Designing a minibinder against a Bacillaceae HNH endonuclease motif protein

The site is a largely helical surface where leucines and tyrosines lie among charged and polar side chains. A binder has to cover nonpolar atoms without stranding the groups beside them that need water or a partner. The target is an HNH endonuclease signature motif containing protein from Bacillaceae, possibly one domain of it.

Target sequence: MKFYQLKRKKKKHKISEVERDRCKSYFYYGCAYCGLSEIDHFKVNNQKLHLDHVDPSGANDLSNNVPACKSCNSSKGTNSLYSWYLNKSFYRLERYDLLLKWLNEDYKIALE

Starting minibinder, 68 residues: MSEKEAEREKLREAARALRKDWREFLEDLEERRKKSGDPNAPVTEEDYKRAEKLEEDFRKLREEFKKV

In silico complex, binder last:
Amino acid sequence: MKFYQLKRKKKKHKISEVERDRCKSYFYYGCAYCGLSEIDHFKVNNQKLHLDHVDPSGANDLSNNVPACKSCNSSKGTNSLYSWYLNKSFYRLERYDLLLKWLNEDYKIALE
Amino acid sequence: MSEKEAEREKLREAARALRKDWREFLEDLEERRKKSGDPNAPVTEEDYKRAEKLEEDFRKLREEFKKV
Repeated sequence: MKFYQLKRKKKKHKISEVERDRCKSYFYYGCAYCGLSEIDHFKVNNQKLHLDHVDPSGANDLSNNVPACKSCNSSKGTNSLYSWYLNKSFYRLERYDLLLKWLNEDYKIALE
Repeated sequence: MSEKEAEREKLREAARALRKDWREFLEDLEERRKKSGDPNAPVTEEDYKRAEKLEEDFRKLREEFKKV
């Protein structure tokens, strides 16, 4: 029964593996915030990049999720993007622009 | 052009305008940091207010996109 699996995945992990991979591909398989590659992240943390809620009170789908390294995920916590990211030493205008583009429009490509 | 297509195009224009405002804000911040000689100079209270407004405007626009 897909129903119970879908509900549980929606609660914790609303995003399919295909959708997750497309999201990571959009961000060049790197942390959306600091740019740390998934390969390098795995070497240090023995984990792939996580999908992080950009707006902590927002949707549990791709319109509100981006790949993030363990360090950025912990550092951002429940803070909003604007209150957290603009003061980070790794902040870059082009990354912020890409974040906005994904969150407002391009996430739809991954939902196919 | 259908009414739905016209409404979607209006929302896309608003989105482009809002992203342009965001880009201008971010470029201004970057320029001020370069001028100060500290690439990590703190974001000012005025900057936070502008960022908060811009983020709220994006939230509202996303809600409107869901309706079309």

Every structure and binding outcome here is a computed prediction, with no affinity measurement behind it. Each candidate is made from, and compared with, the best design so far, called the template. The first template is the starting design, which has no reliable placement on the target.

The first candidate changes binder phenylalanine 25 to proline, leucine 26 to isoleucine and phenylalanine 65 to tyrosine, none of which has assignable contacts yet. The set is predicted to diminish binding, although neither design docks convincingly. Proline may disturb the first helix, but no contacts are available to explain the result.

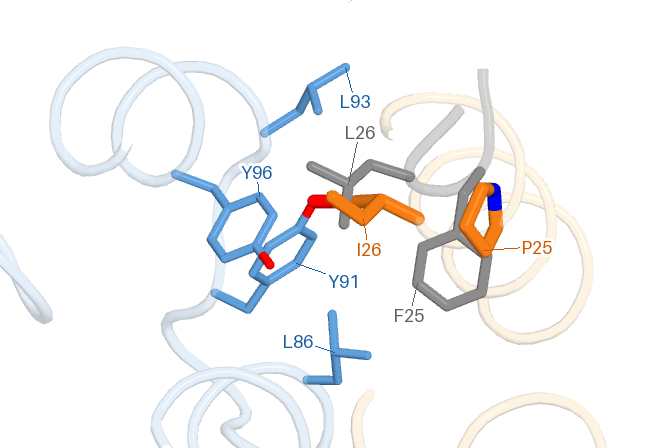
Binder leucine 26 to isoleucine and phenylalanine 25 to proline, with target Leu86, Tyr91, Leu93 and Tyr96; old side chains are gray, new ones orange and target residues blue. Each close-up shows one of several predicted models, with close polar atoms joined by dashes; the discussion ignores those that don't recur across predictions.

Next, arginine 12 to leucine alters a first-helix residue that likewise has no defined partners. This is predicted to stabilize the complex greatly, and the candidate becomes the template. The binder now has a defined position, with Leu12 against target Glu105 and Lys108. Leucine probably covers the hydrocarbon stems of those side chains while removing a positive charge near the lysine, and it suits a helix well.

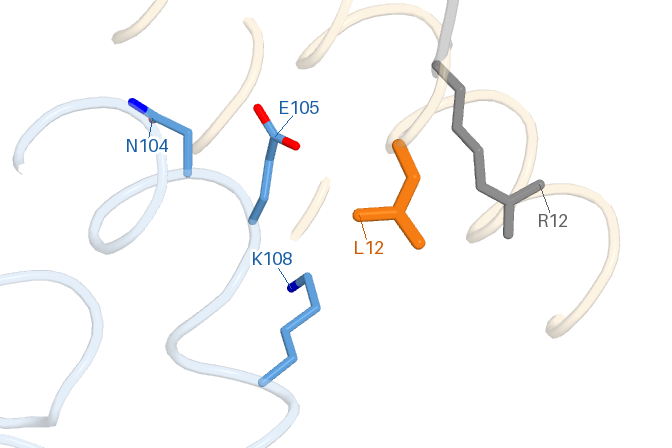
Binder arginine 12 to leucine, with target Asn104, Glu105 and Lys108.

Arginine 8 to lysine, valine 43 to alanine and tyrosine 48 to leucine come together. Binder Arg8 sits near the like charge of target Lys108. Val43, in the connecting loop, lies against target Leu86 and Asn87, while Tyr48, in the second helix, touches target Tyr82 and Ser83 and hydrogen bonds to Asn87. Binding is predicted to diminish sharply. Lys8 has no lasting contact, Ala43 retains only the backbone hydrogen bond to Asn87, and Leu48 just grazes the target. The smaller side chains at 43 and 48 plausibly leave this patch underfilled.

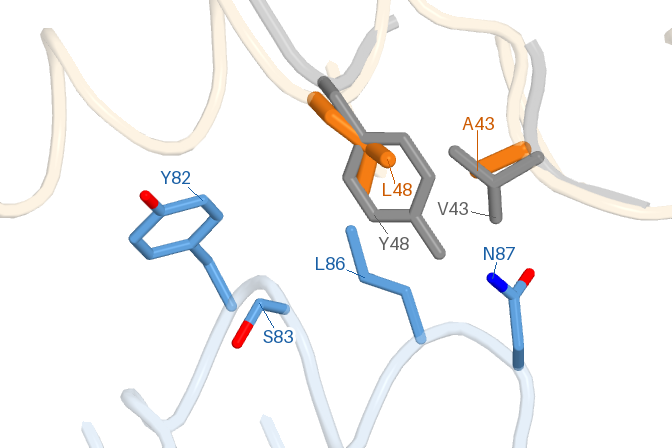
Binder tyrosine 48 to leucine and valine 43 to alanine, with target Tyr82, Ser83, Leu86 and Asn87.

Arginine 62 to lysine replaces a second-helix residue that hydrogen bonds to target Asn104. The change is predicted to destabilize the complex. Lys62 bonds instead to the backbone of target Ser63 and Leu103. Since the charge is conserved, the reach and hydrogen-bonding geometry of arginine seem to matter.

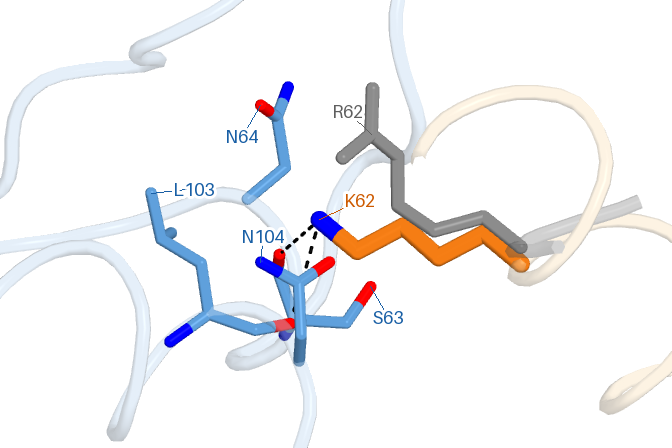
Binder arginine 62 to lysine, with target Ser63, Asn64, Leu103 and Asn104.

In the binder's loop, asparagine 40 to leucine affects a residue that only brushes target Lys88 and Ser89. Predicted binding is essentially unchanged, and the template stays. Leu40 skims the same residues and Asn87, probably too lightly to bury much nonpolar surface.

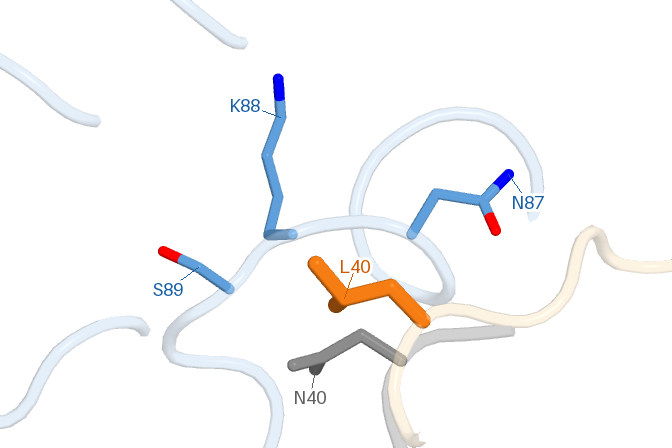
Binder asparagine 40 to leucine, with target Asn87, Lys88 and Ser89.

Binder Arg23, in the first helix, forms salt bridges with target Glu94 and Asp97, and the next candidate changes arginine 23 to methionine. A large destabilization is predicted. Met23 rests on target Leu93 and Asp97 but cannot pair with a charge. Binder Arg19 also loses its bridge to target Glu105, and binder Glu27 leaves Leu93. New contacts from binder Arg16 and Phe25 apparently do not compensate, which suggests that this acidic patch needs a positive partner.

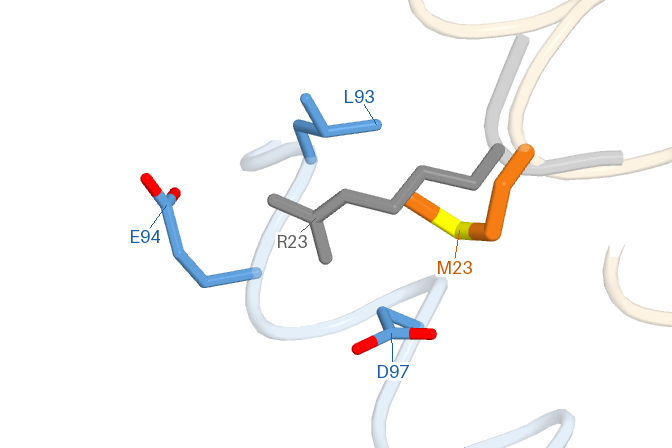
Binder arginine 23 to methionine, with target Leu93, Glu94 and Asp97.

Another candidate combines leucine 12 to isoleucine, alanine 15 to valine and asparagine 40 to serine. Binder Leu12 covers target Glu105 and Lys108, Ala15 lightly meets Asn104 and Glu105, and Asn40 brushes Lys88 and Ser89. The trio is predicted to diminish binding greatly, and the binder no longer docks reliably. Isoleucine and valine branch close to the backbone and favor helices less than the residues they replace, a possible but untested cause.

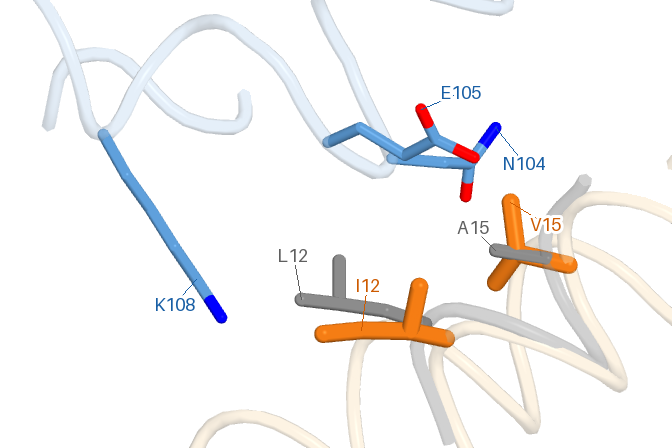
Binder alanine 15 to valine and leucine 12 to isoleucine, with target Asn104, Glu105 and Lys108.

Leucine 12 to tyrosine is then joined by glutamate 52 to tyrosine and arginine 62 to isoleucine. In the template, these residues meet target Glu105 and Lys108, Tyr82, and Asn104, respectively. The complex is predicted to be far less stable, and no dependable arrangement emerges. Isoleucine cannot supply the hydrogen bond at 62, but either new ring could also be responsible.

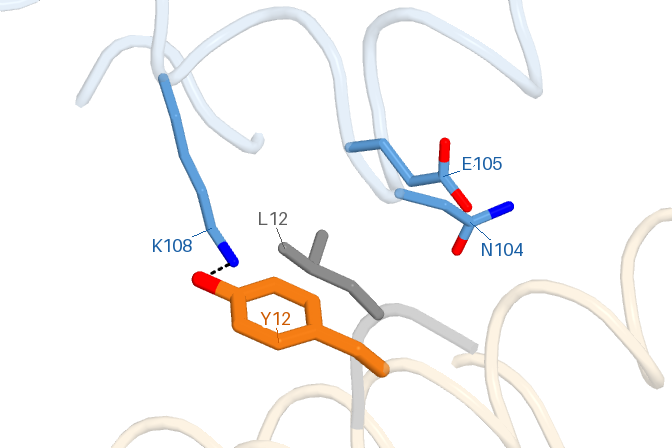
Binder leucine 12 to tyrosine, with target Asn104, Glu105 and Lys108.

The next changes are alanine 41 to leucine, phenylalanine 58 to isoleucine and arginine 62 to glutamate. Binder Ala41 grazes target Asn87, Phe58 lies on Leu100 and Asn104, and Arg62 bonds to that same asparagine. Together they are predicted to destabilize the complex severely, leaving its geometry uncertain. Removing a ring and reversing a charge beside Asn104 may undermine that region, though the changes cannot be separated.

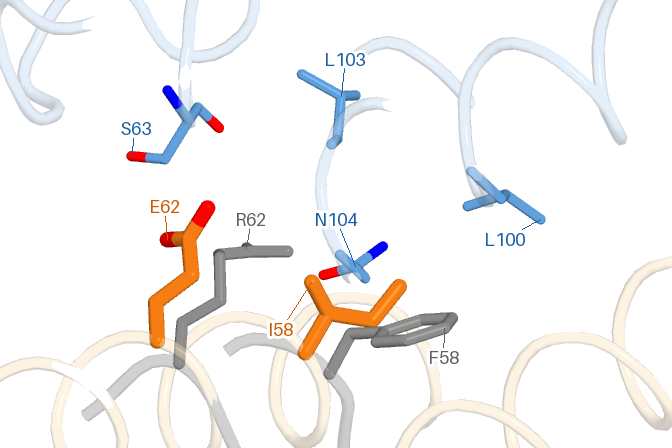
Binder arginine 62 to glutamate and phenylalanine 58 to isoleucine, laid onto the template's pose, with target Ser63, Leu100, Leu103 and Asn104.

Serine 2 to threonine, tryptophan 22 to phenylalanine and glutamate 30 to aspartate follow. Binder Ser2 has no persistent partner, while in the first helix Trp22 contacts target Tyr96 and Leu100 and Glu30 just reaches Leu93. This combination is predicted to boost binding, and all three changes enter the template. Thr2 remains free and Phe22 keeps both contacts. Asp30 hydrogen bonds to target Tyr91 and lies against it and Leu93, and binder Leu26 gains contact with Tyr91 too. The smaller side chains may let the helix settle closer, but no single change can be credited.

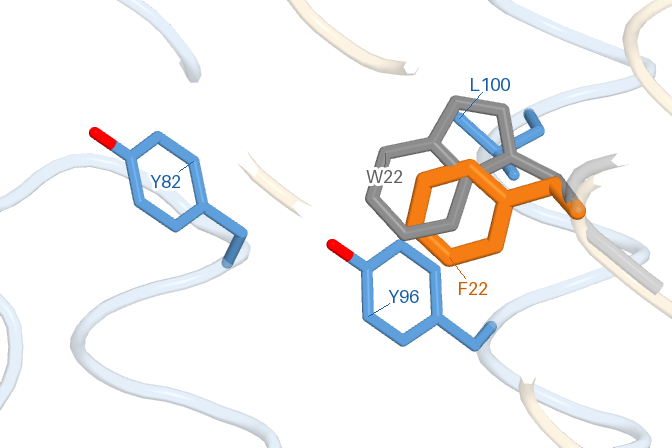
Binder tryptophan 22 to phenylalanine, with target Tyr82, Tyr96 and Leu100.

On this template, a candidate changes leucine 12 to tyrosine, arginine 62 to phenylalanine and phenylalanine 65 to tyrosine. Here binder Leu12 touches target Glu105, Arg62 bonds to Asn104, and Phe65, late in the second helix, rests on Lys108. Predicted binding falls steeply. Tyr12 still meets Glu105, Phe62 moves against target Ser63 and Tyr107, and Tyr65 adds a hydrogen bond to Lys108. However, the bond to Asn104 disappears, as does the salt bridge from binder Arg16 to Glu105. Those losses may outweigh the added aromatic contact.

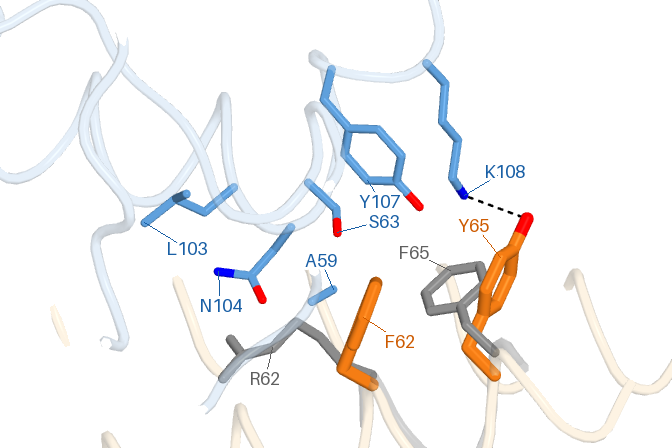
Binder arginine 62 to phenylalanine and phenylalanine 65 to tyrosine, with target Ala59, Ser63, Leu103, Asn104, Tyr107 and Lys108.

Leucine 26 to glutamine changes a first-helix residue nestled among target Tyr91, Leu93 and Tyr96. It is predicted to destabilize the complex strongly, and the binder loses its defined placement. The likely reason is that a polar amide is costly to bury between two rings and a leucine.

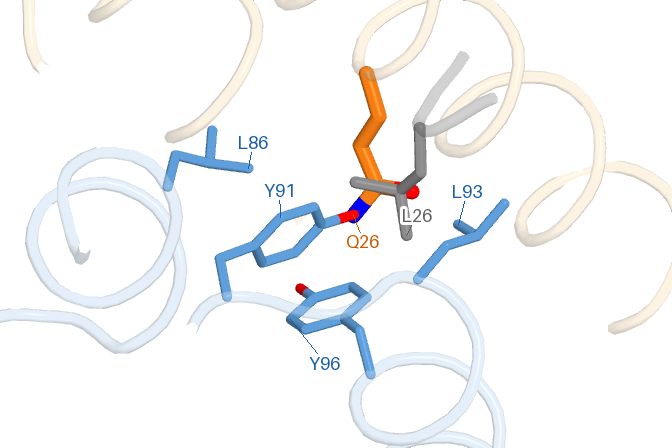
Binder leucine 26 to glutamine, with target Leu86, Tyr91, Leu93 and Tyr96.

Leucine 12 to tryptophan accompanies glutamate 55 to phenylalanine and phenylalanine 58 to isoleucine. The original binder residues contact target Glu105, Tyr82, and Leu100 with Asn104, respectively. The candidate is predicted to diminish binding substantially. Trp12 adds target Lys108, Phe55 adds Leu81 and Tyr96, and Ile58 keeps its partners. Binder Ala15, Phe25 and Leu29 gain contacts too, but Arg16 loses its salt bridge and Ala51 leaves target Tyr82. The bulkier residues may shift the binder, although the contacts do not clearly account for so large a loss.

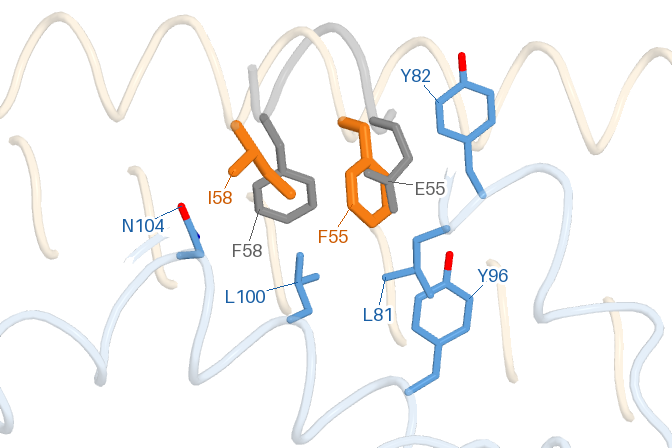
Binder glutamate 55 to phenylalanine and phenylalanine 58 to isoleucine, with target Leu81, Tyr82, Tyr96, Leu100 and Asn104.

Leucine 26 to isoleucine returns, now with glutamate 27 to methionine and valine 43 to phenylalanine. Binder Leu26 sits among target Tyr91, Leu93 and Tyr96, Glu27 touches Leu93, and Val43 meets Leu86 and Asn87. The prediction is a much less stable complex, with no trustworthy binding geometry. All three replacements are nonpolar, so shape may be the difficulty, whether the branching at 26 or the bulk at 43.

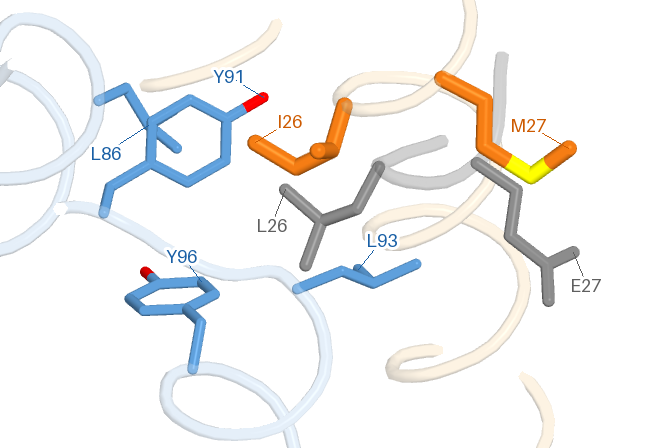
Binder leucine 26 to isoleucine and glutamate 27 to methionine, with target Leu86, Tyr91, Leu93 and Tyr96.

Another set is phenylalanine 25 to valine, tyrosine 48 to phenylalanine and glutamate 52 to aspartate. Binder Phe25 grazes target Leu86, Tyr48 touches Ser83 and bonds to Asn87, and Glu52 lies on Tyr82. Binding is predicted to stay about level, so the template is retained. Val25 has no steady contact, Phe48 covers Tyr82 and Ser83 without the Asn87 bond, and Asp52 gains a hydrogen bond to Tyr82. Binder Ala15 and Leu29 also pick up contacts. The ring at 48 may matter more than its hydroxyl, or the gains may offset the loss.

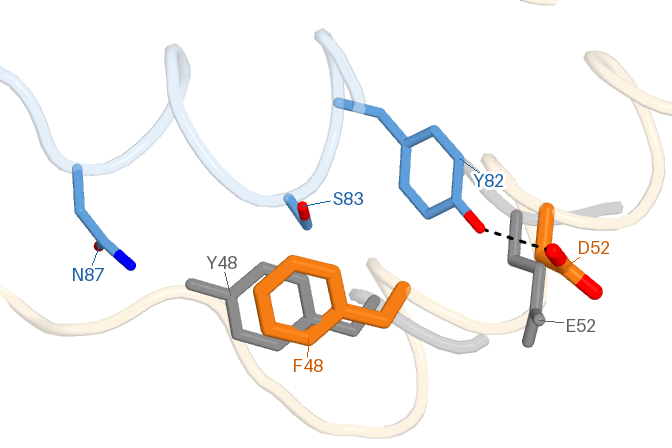
Binder tyrosine 48 to phenylalanine and glutamate 52 to aspartate, with target Tyr82, Ser83 and Asn87.

Near the end of the first helix, arginine 33 to leucine replaces a residue that hydrogen bonds to target Asn87 and the backbone of Leu86. This is predicted to diminish binding drastically, and a consistent docking is lost. Leucine's side chain can make neither bond, so the arginine probably anchors this end of the helix.

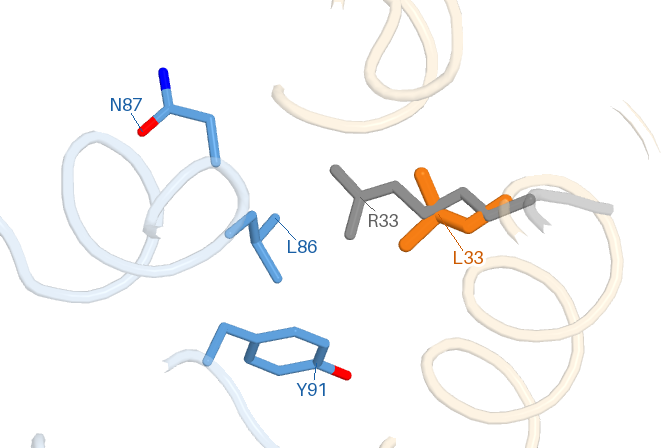
Binder arginine 33 to leucine, with target Leu86, Asn87 and Tyr91.

Arginine 19 to glutamine is combined with arginine 23 to tryptophan and glutamate 55 to tyrosine. Binder Arg19 forms salt bridges with target Asp97 and Glu105 and lies along Leu100 and the like-charged Lys101. Arg23 bridges to Asp97 and touches Leu93, while Glu55 contacts Tyr82. These changes are predicted to destabilize the complex greatly, and the binder's position becomes unresolved. Depriving Asp97 of both positive partners is a plausible cause, consistent with the methionine result at 23, though Tyr55 may contribute.

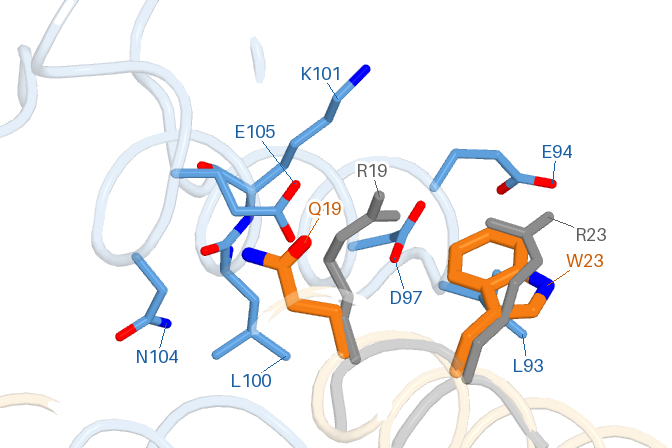
Binder arginine 19 to glutamine and arginine 23 to tryptophan, laid onto the template's pose, with target Leu93, Glu94, Asp97, Leu100, Lys101, Asn104 and Glu105.

The best design overall carries arginine 12 to leucine, serine 2 to threonine, tryptophan 22 to phenylalanine and glutamate 30 to aspartate. It is predicted to bind far better than the starting design, through a confidently modelled interface.

Final sequence: MTEKEAEREKLLEAARALRKDFREFLEDLDERRKKSGDPNAPVTEEDYKRAEKLEEDFRKLREEFKKV

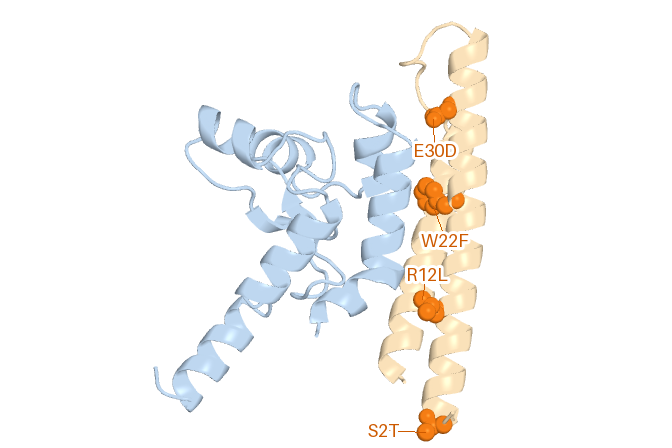
The whole final complex, with the target pale blue, the binder pale orange and side chains that differ from the start as orange spheres.

For this target, the predictions favor a nonpolar center held in place by arginines. The center uses binder Leu26 against target Tyr91, Leu93 and Tyr96, with Phe22 and Phe58 around target Leu100, while binder Leu12 covers the stem of target Glu105. Binder Arg16, Arg19 and Arg23 answer the charges of target Glu105 and Asp97. Binder Arg33 hydrogen bonds to target Leu86 and Asn87, and Arg62 to target Asn104. Changes made singly support positions 12, 23, 26, 33 and 62 most directly.

With less certainty, the predictions favor aspartate at binder position 30 facing target Tyr91, valine at 43 beside target Leu86 and Asn87, and an aromatic ring at 48 over target Ser83. Position 40 tolerates leucine. They argue against a polar residue at 26, arginine at 12, nonpolar replacements at 23 or 33, and even lysine at 62. Extra bulk also calls for caution, since candidates that add aromatic contacts while losing existing polar ones are predicted to bind much more weakly.